The binder covers a surface of the DUF6884 domain-containing protein where loops rich in serine, threonine and lysine meet helices that expose proline, isoleucine and leucine. It is a 93-residue minibinder that reaches this surface with two helices. All structures and outcomes here come from a prediction model rather than from experiment, and real binding may differ.

Target sequence: MKIVLISCVSKKAPQPMQAEELYQSPLFVKSLAYAKKLKPDAIYILSALHHLLPLDKVTAPYNLTLNTMSKKERTEWGKKVVEQLKQVTNLEKDTFVILAGENYLTPIQSHLKHLELPLKGMKIGERLQFLTNKTA

Starting binder: SRARRRRLQREHAQYGQQIADARAYIEQLMVARAAHRALMKRRKREAEGTAEDKEQAEKDEEELEGLTQELEDEIDAFNYLVRNYIRVARLLA

Computed backbone of the complex, before any changes:
Amino acid sequence: MKIVLISCVSKKAPQPMQAEELYQSPLFVKSLAYAKKLKPDAIYILSALHHLLPLDKVTAPYNLTLNTMSKKERTEWGKKVVEQLKQVTNLEKDTFVILAGENYLTPIQSHLKHLELPLKGMKIGERLQFLTNKTA
Amino acid sequence: SRARRRRLQREHAQYGQQIADARAYIEQLMVARAAHRALMKRRKREAEGTAEDKEQAEKDEEELEGLTQELEDEIDAFNYLVRNYIRVARLLA
């Protein structure tokens, strides 16, 4: 299977809604549009608070980010994400396309056998331009 | 065309809103980082060199690096948004 993982971002809607509508930053919106064009078998959000989050789960806004966590805290977060992934994917056979920042990728990367990193080496402005070009 | 102009007007407004949101978040990050630096300064004055003090200092430094990186990332996104806001404004002129 092809699985896309998208990291959460700063701007959220002010009230609970389905997760795919909750995150409103340009980076998330463009990442989701690109992910849908890949026609994957599933898309999940990597949430600092909720770990592995399906697109359709009603989720309240929150103010937690991996960027301000310690390395130990990110590692513990990653273990929870991997446990959730084991329930819905095959870590050895499935291909994981990662549209996430380094702090979200690093704690889970070694557990995933087949990775695609289309945004690797890009700064945020470059990621925005790439995603805009791919979803035009 | 009229349809192209309406699309450009929507894009211009969207970039404008996204710029305002990015600016607000940059300000929040700056305040959070300043508060964290003040906390670190107080902890350094009170530290006694224990293993727990050293572990807290490492955690504090990692959190500072994270706030700084997030601030730099948001500034980079802000600059992208401003460039595109200006580009669309020129096409509407």

Each step mutates the best design so far, and its mutations are kept only if the variant ranks better.

## Step 1: Asp21Glu, Asp73Met, Glu74Gln

In the binder, Asp21 forms a salt bridge with target Lys11, Asp73 rests against target Ile124, and Glu74 grazes target Ser10. Mutated together, they give a design that ranks worse. The model cannot place it reliably, and no single mutation can be blamed from this step.

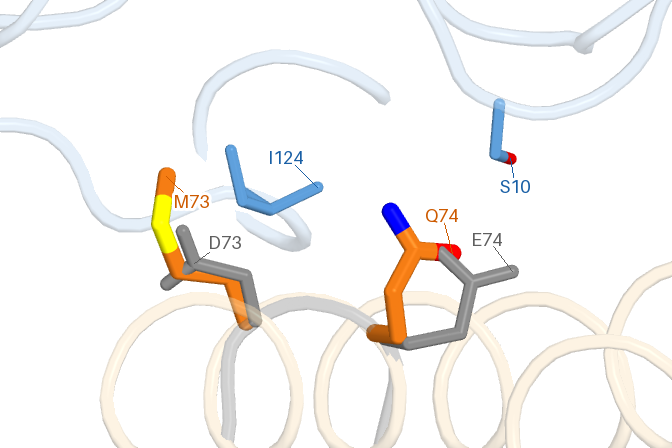
Asp73Met and Glu74Gln, overlaid on the earlier pose near target Ser10 and Ile124, with old side chains gray, new ones orange and target residues blue. In every panel, a dashed line is a polar contact in that particular model; some don't hold up in repeat predictions, and the text doesn't count them.

## Step 2: Asp73Phe

Binder Asp73, beside target Ile124, becomes aromatic. The variant is predicted to bind worse and has no dependable pose. Although isoleucine is a natural hydrophobic partner, the ring may be too bulky here.

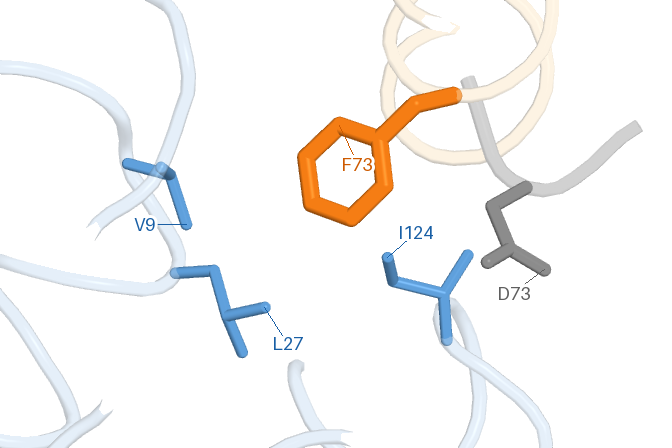
Asp73Phe with target Val9, Leu27 and Ile124.

## Step 3: Leu67Ile

Binder Leu67, which lies against target Thr68, changes to its isomer. By the model, binding is less likely, and the placement is uncertain. Branching next to the backbone may suit this helical position poorly.

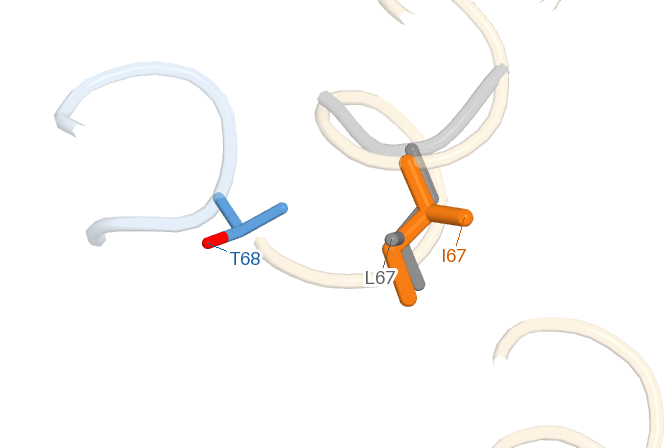
Leu67Ile beside target Thr68.

## Step 4: Asp21Glu

This time binder Asp21, the partner of target Lys11, is lengthened alone. The design ranks worse, with no trustworthy contacts to inspect. Since the charge is unchanged, the reach of the carboxylate probably matters.

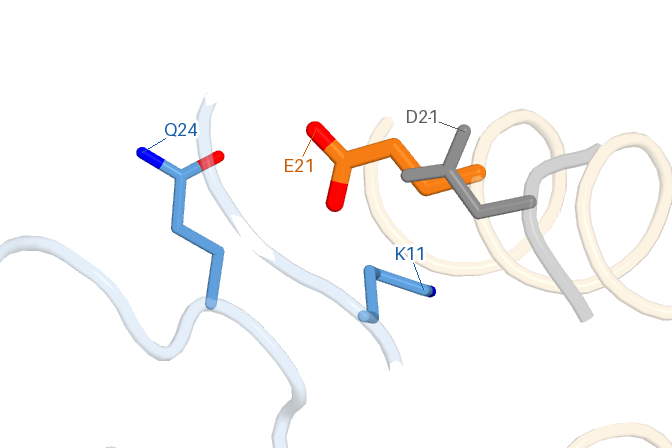
Asp21Glu with target Lys11 and Gln24.

## Step 5: Asp76Thr

Binder Asp76 hydrogen-bonds to the backbone of target Ile124 and Gly125, where a helix begins. With threonine, predicted binding is worse and the pose is unresolved. A helix's first turn has free NH groups and a partial positive charge, which a carboxylate likely satisfies better than a hydroxyl.

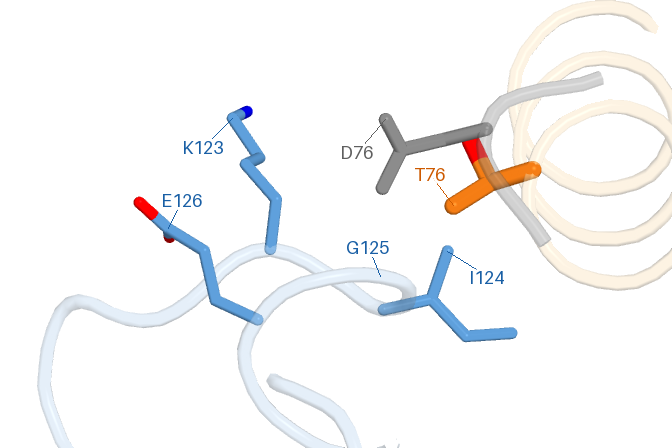
Asp76Thr with target Lys123 through Glu126.

## Step 6: Tyr80Asp

Binder Tyr80 lies on target Leu128 and Gln129 and hydrogen-bonds to Thr132. Aspartate here ranks worse. The model settles on no clear arrangement, plausibly because a small charged group cannot cover what the ring does.

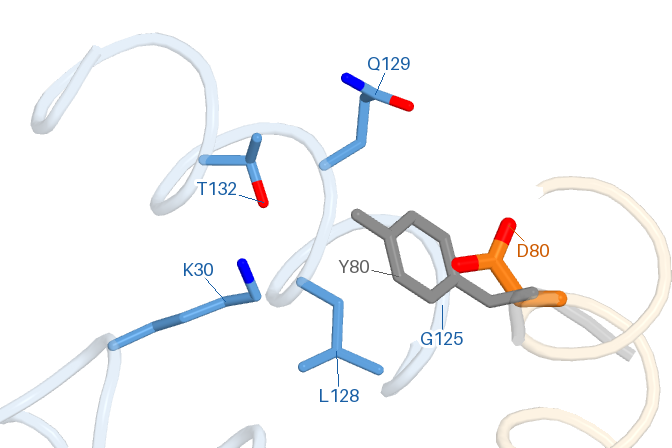
Tyr80Asp, overlaid on the earlier pose near target Leu128, Gln129 and Thr132.

## Step 7: Tyr25His, Leu67Phe, Asp76Gln

Binder Tyr25 touches target Ser10, while binder Leu67 and Asp76 meet target Thr68 and the Ile124–Gly125 backbone, respectively. The triple mutant is less likely to bind, by the model, and cannot be placed with confidence. Losing the carboxylate may contribute, but the effects are not separable.

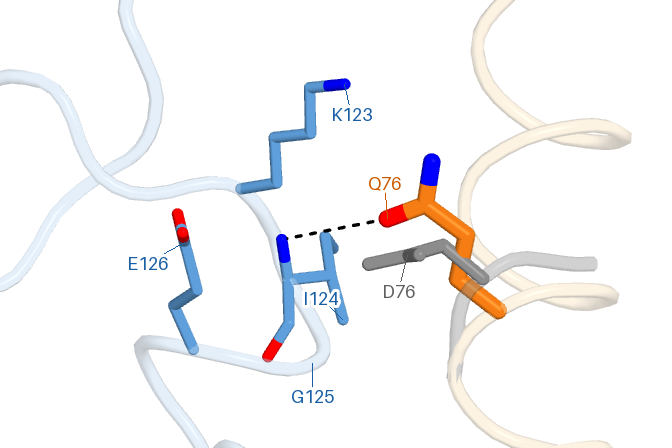
Asp76Gln with target Lys123 through Glu126.

## Step 8: Glu63Phe, Asp73His, Asp76Pro

Binder Glu63 skims target Thr68, and binder Asp73 and Asp76 both engage target Ile124. The combination ranks worse, leaving the interface undefined. Proline is a suspect because it tends to break helices, though it is not tested alone.

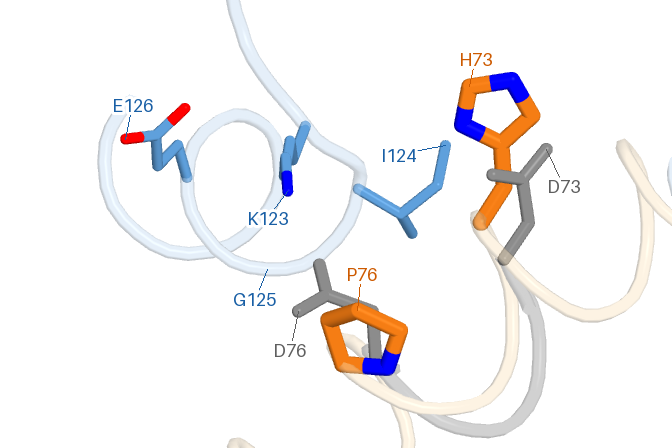
Asp76Pro and Asp73His, overlaid on the earlier pose near target Ile124 and Gly125.

## Step 9: Glu62Asp

Binder Glu62, hydrogen-bonded to the backbone of target Lys71, loses a methylene group. This design ranks far better than the start and becomes the best design so far.

Asp62 keeps the hydrogen bond and also nestles against target Ser70, while binder Tyr80 gains contact with target Gly125. Lys71 begins another target helix, and the shorter acid may cap it while letting the binder sit closer.

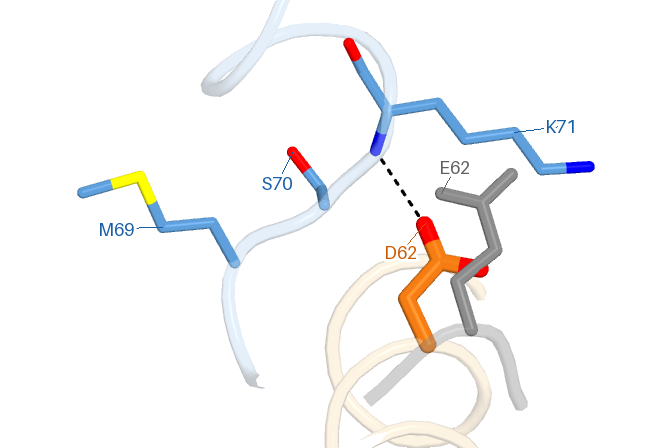
Glu62Asp with target Met69, Ser70 and Lys71.

## Step 10: Gln18Ile, Asp73Phe, Ala77Met

Binder Gln18 contacts target Pro26, binder Asp73 meets target Ile124, and binder Ala77 just reaches target Ile124 and Leu128. The more hydrophobic variant is predicted to bind far worse than the Asp62 design. No reliable pose emerges. Asp73Phe is also unfavorable alone, so it may share the blame.

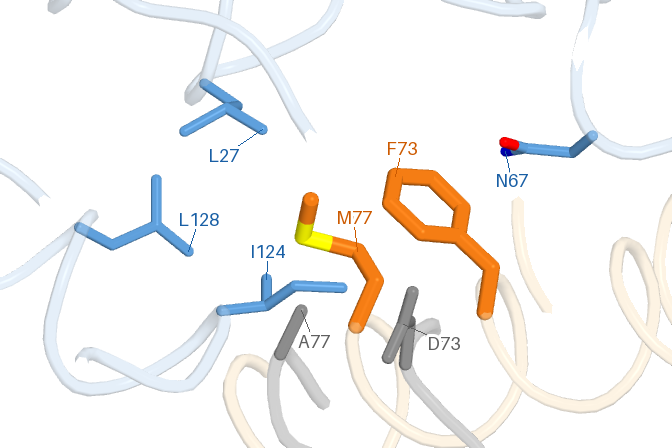
Ala77Met and Asp73Phe with target Leu27, Asn67, Ile124 and Leu128.

## Step 11: Gln18Val

Binder Gln18, against target Pro26, is now the only residue changed. The model finds binding far less likely and leaves the pose uncertain. A nonpolar side chain branched near the backbone may fit poorly here.

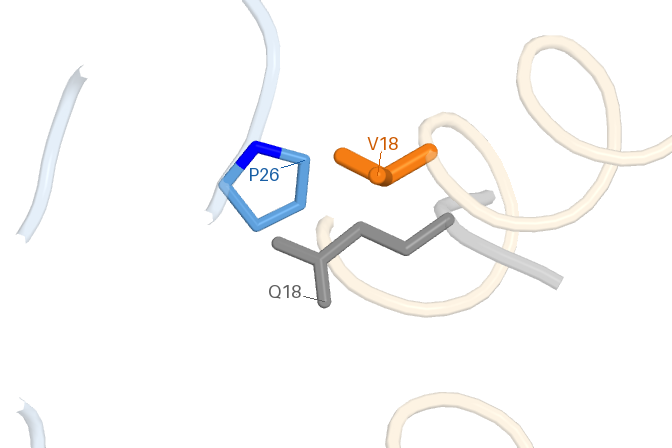
Gln18Val beside target Pro26.

## Step 12: Asp76Asn

Binder Asp76, bonded to the backbone of target Ile124 and Gly125, becomes its amide. The result ranks far worse, without a credible placement. Asparagine has nearly the same shape but is neutral, suggesting that this helix start favors the negative charge itself.

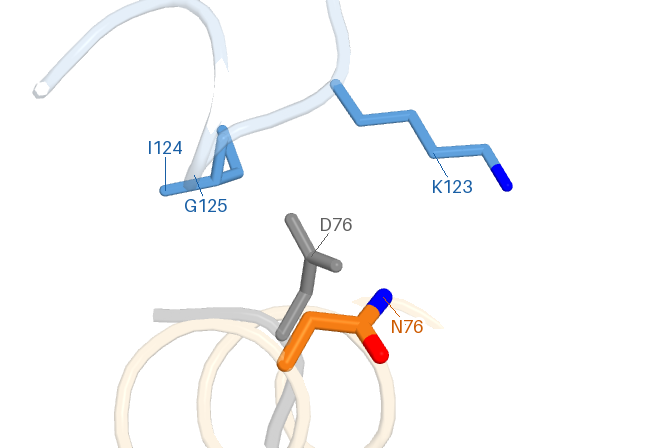
Asp76Asn, overlaid on the earlier pose near target Lys123, Ile124 and Gly125.

## Step 13: Tyr80Trp

Binder Tyr80 now covers target Gly125, Leu128 and Gln129 and hydrogen-bonds to Thr132. With tryptophan the design is predicted to bind far better, so Trp80 is carried forward alongside Asp62.

The indole retains that packing, extends to target Lys30, and hydrogen-bonds to Gln129 instead of Thr132. Its broader face probably buries more of the patch while still offering a polar group.

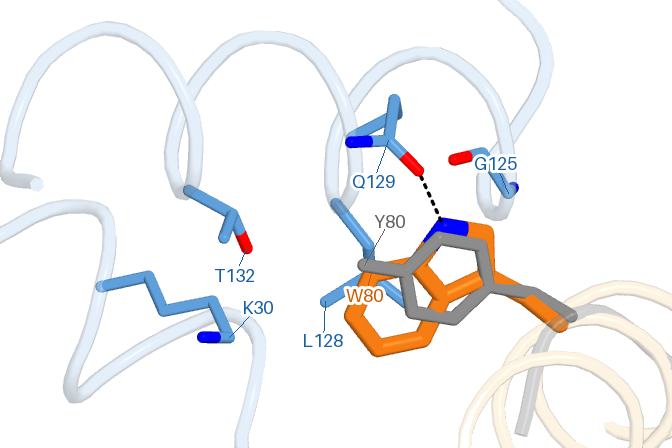
Tyr80Trp with target Lys30, Gly125, Leu128, Gln129 and Thr132.

## Step 14: Asp21Tyr, Asp73Ala, Ala77Thr

Binder Asp21 pairs with target Lys11, binder Asp73 leans on target Ile124, and binder Ala77 brushes target Ile124 and Leu128. The variant ranks far worse than the best design so far. The new side chains touch target Lys11, Ile124 and Leu128, respectively, but the salt bridge is gone, which may be part of the cost.

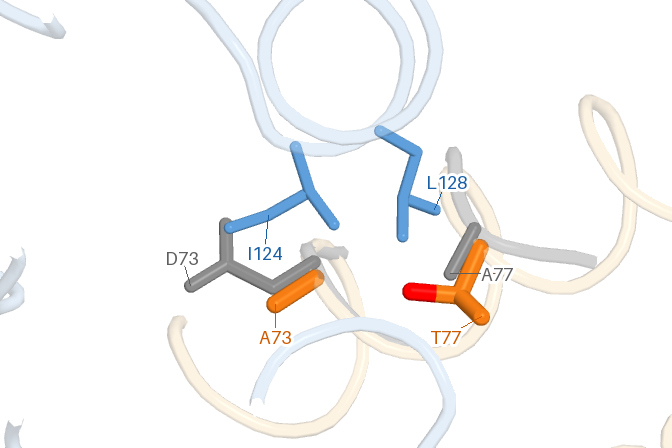
Ala77Thr and Asp73Ala with target Ile124 and Leu128.

## Step 15: Asp21Trp, Lys59Gln, Trp80Phe

Binder Asp21 bridges to target Lys11, binder Lys59 rests on target Ser70, and binder Trp80 spans the patch around target Leu128. Binding becomes far less likely, by the model.

Trp21 contacts target Ser10 and Lys11 without a salt bridge, and Gln59 hardly reaches Ser70. Phe80 keeps target Leu128 and Gln129 but loses Lys30, Gly125 and the hydrogen bond. Any of these losses could matter.

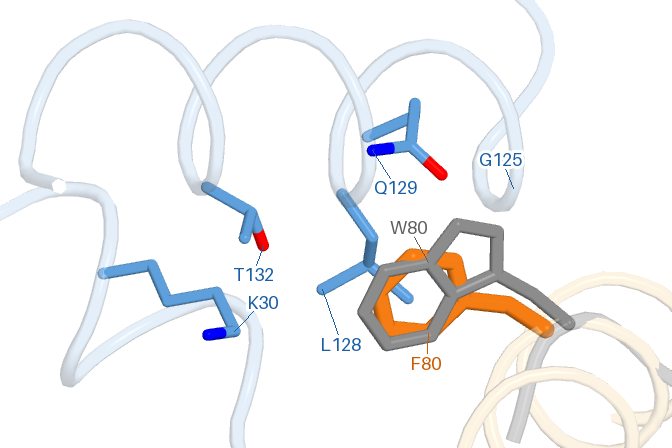
Trp80Phe with target Lys30, Gly125, Leu128 and Gln129.

## Step 16: Gln18Asp, Glu63Lys, Leu81Tyr

In the best design so far, Gln18 sits against target Pro26, Glu63 lies on target Thr68, and Leu81 only grazes Pro26. The variant ranks better, and all three mutations are kept.

Asp18 still meets Pro26, Lys63 largely withdraws from Thr68, and Tyr81 lies across target Pro26 and Leu128. The ring's added packing is a plausible explanation, but no variant isolates it.

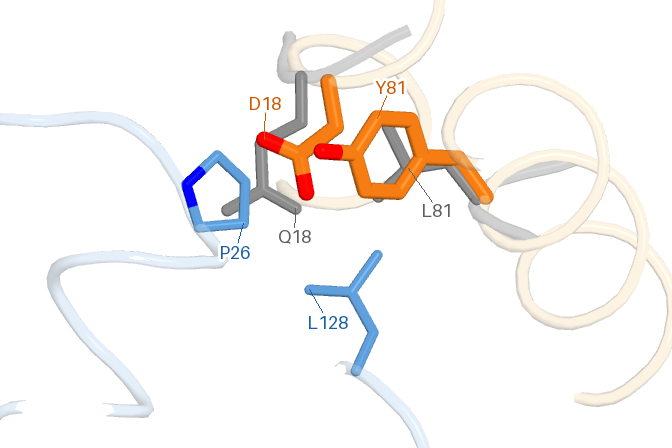
Leu81Tyr and Gln18Asp with target Pro26 and Leu128.

## What the target wants

The best design overall carries Gln18Asp, Glu62Asp, Glu63Lys, Tyr80Trp and Leu81Tyr. It ranks far better than the start, and its interface is predicted with confidence.

Final binder: SRARRRRLQREHAQYGQDIADARAYIEQLMVARAAHRALMKRRKREAEGTAEDKEQAEKDEDKLEGLTQELEDEIDAFNWYVRNYIRVARLLA

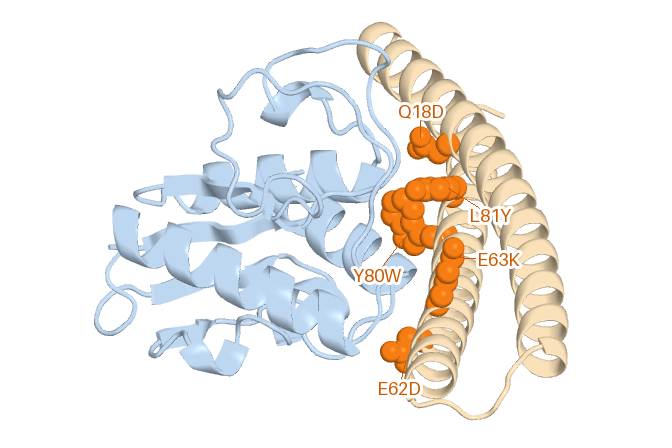
The final complex, with the target pale blue, the binder pale orange and side chains that differ from the start as orange spheres.

The predictions favor short acids at three binder positions: Asp62 and Asp76 against the backbone where target helices begin, and Asp21 opposite target Lys11. They also favor tryptophan at 80, combining a broad ring with hydrogen bonds to target Gln129 and, in the final model, the Gly125 backbone. Tyrosine at 81 and aspartate at 18 are supported only as part of a group.

Around these, binder Tyr25, Lys59, Leu67 and Asp73 meet target Ser10, Ser70, Thr68 and Ile124, respectively, and binder Glu55 forms a salt bridge with target Lys72. By the model, a binder should avoid longer acids at 21 and 62, neutral residues at 76, valine at 18, isoleucine at 67, bulky groups at 73 and a small acid at 80.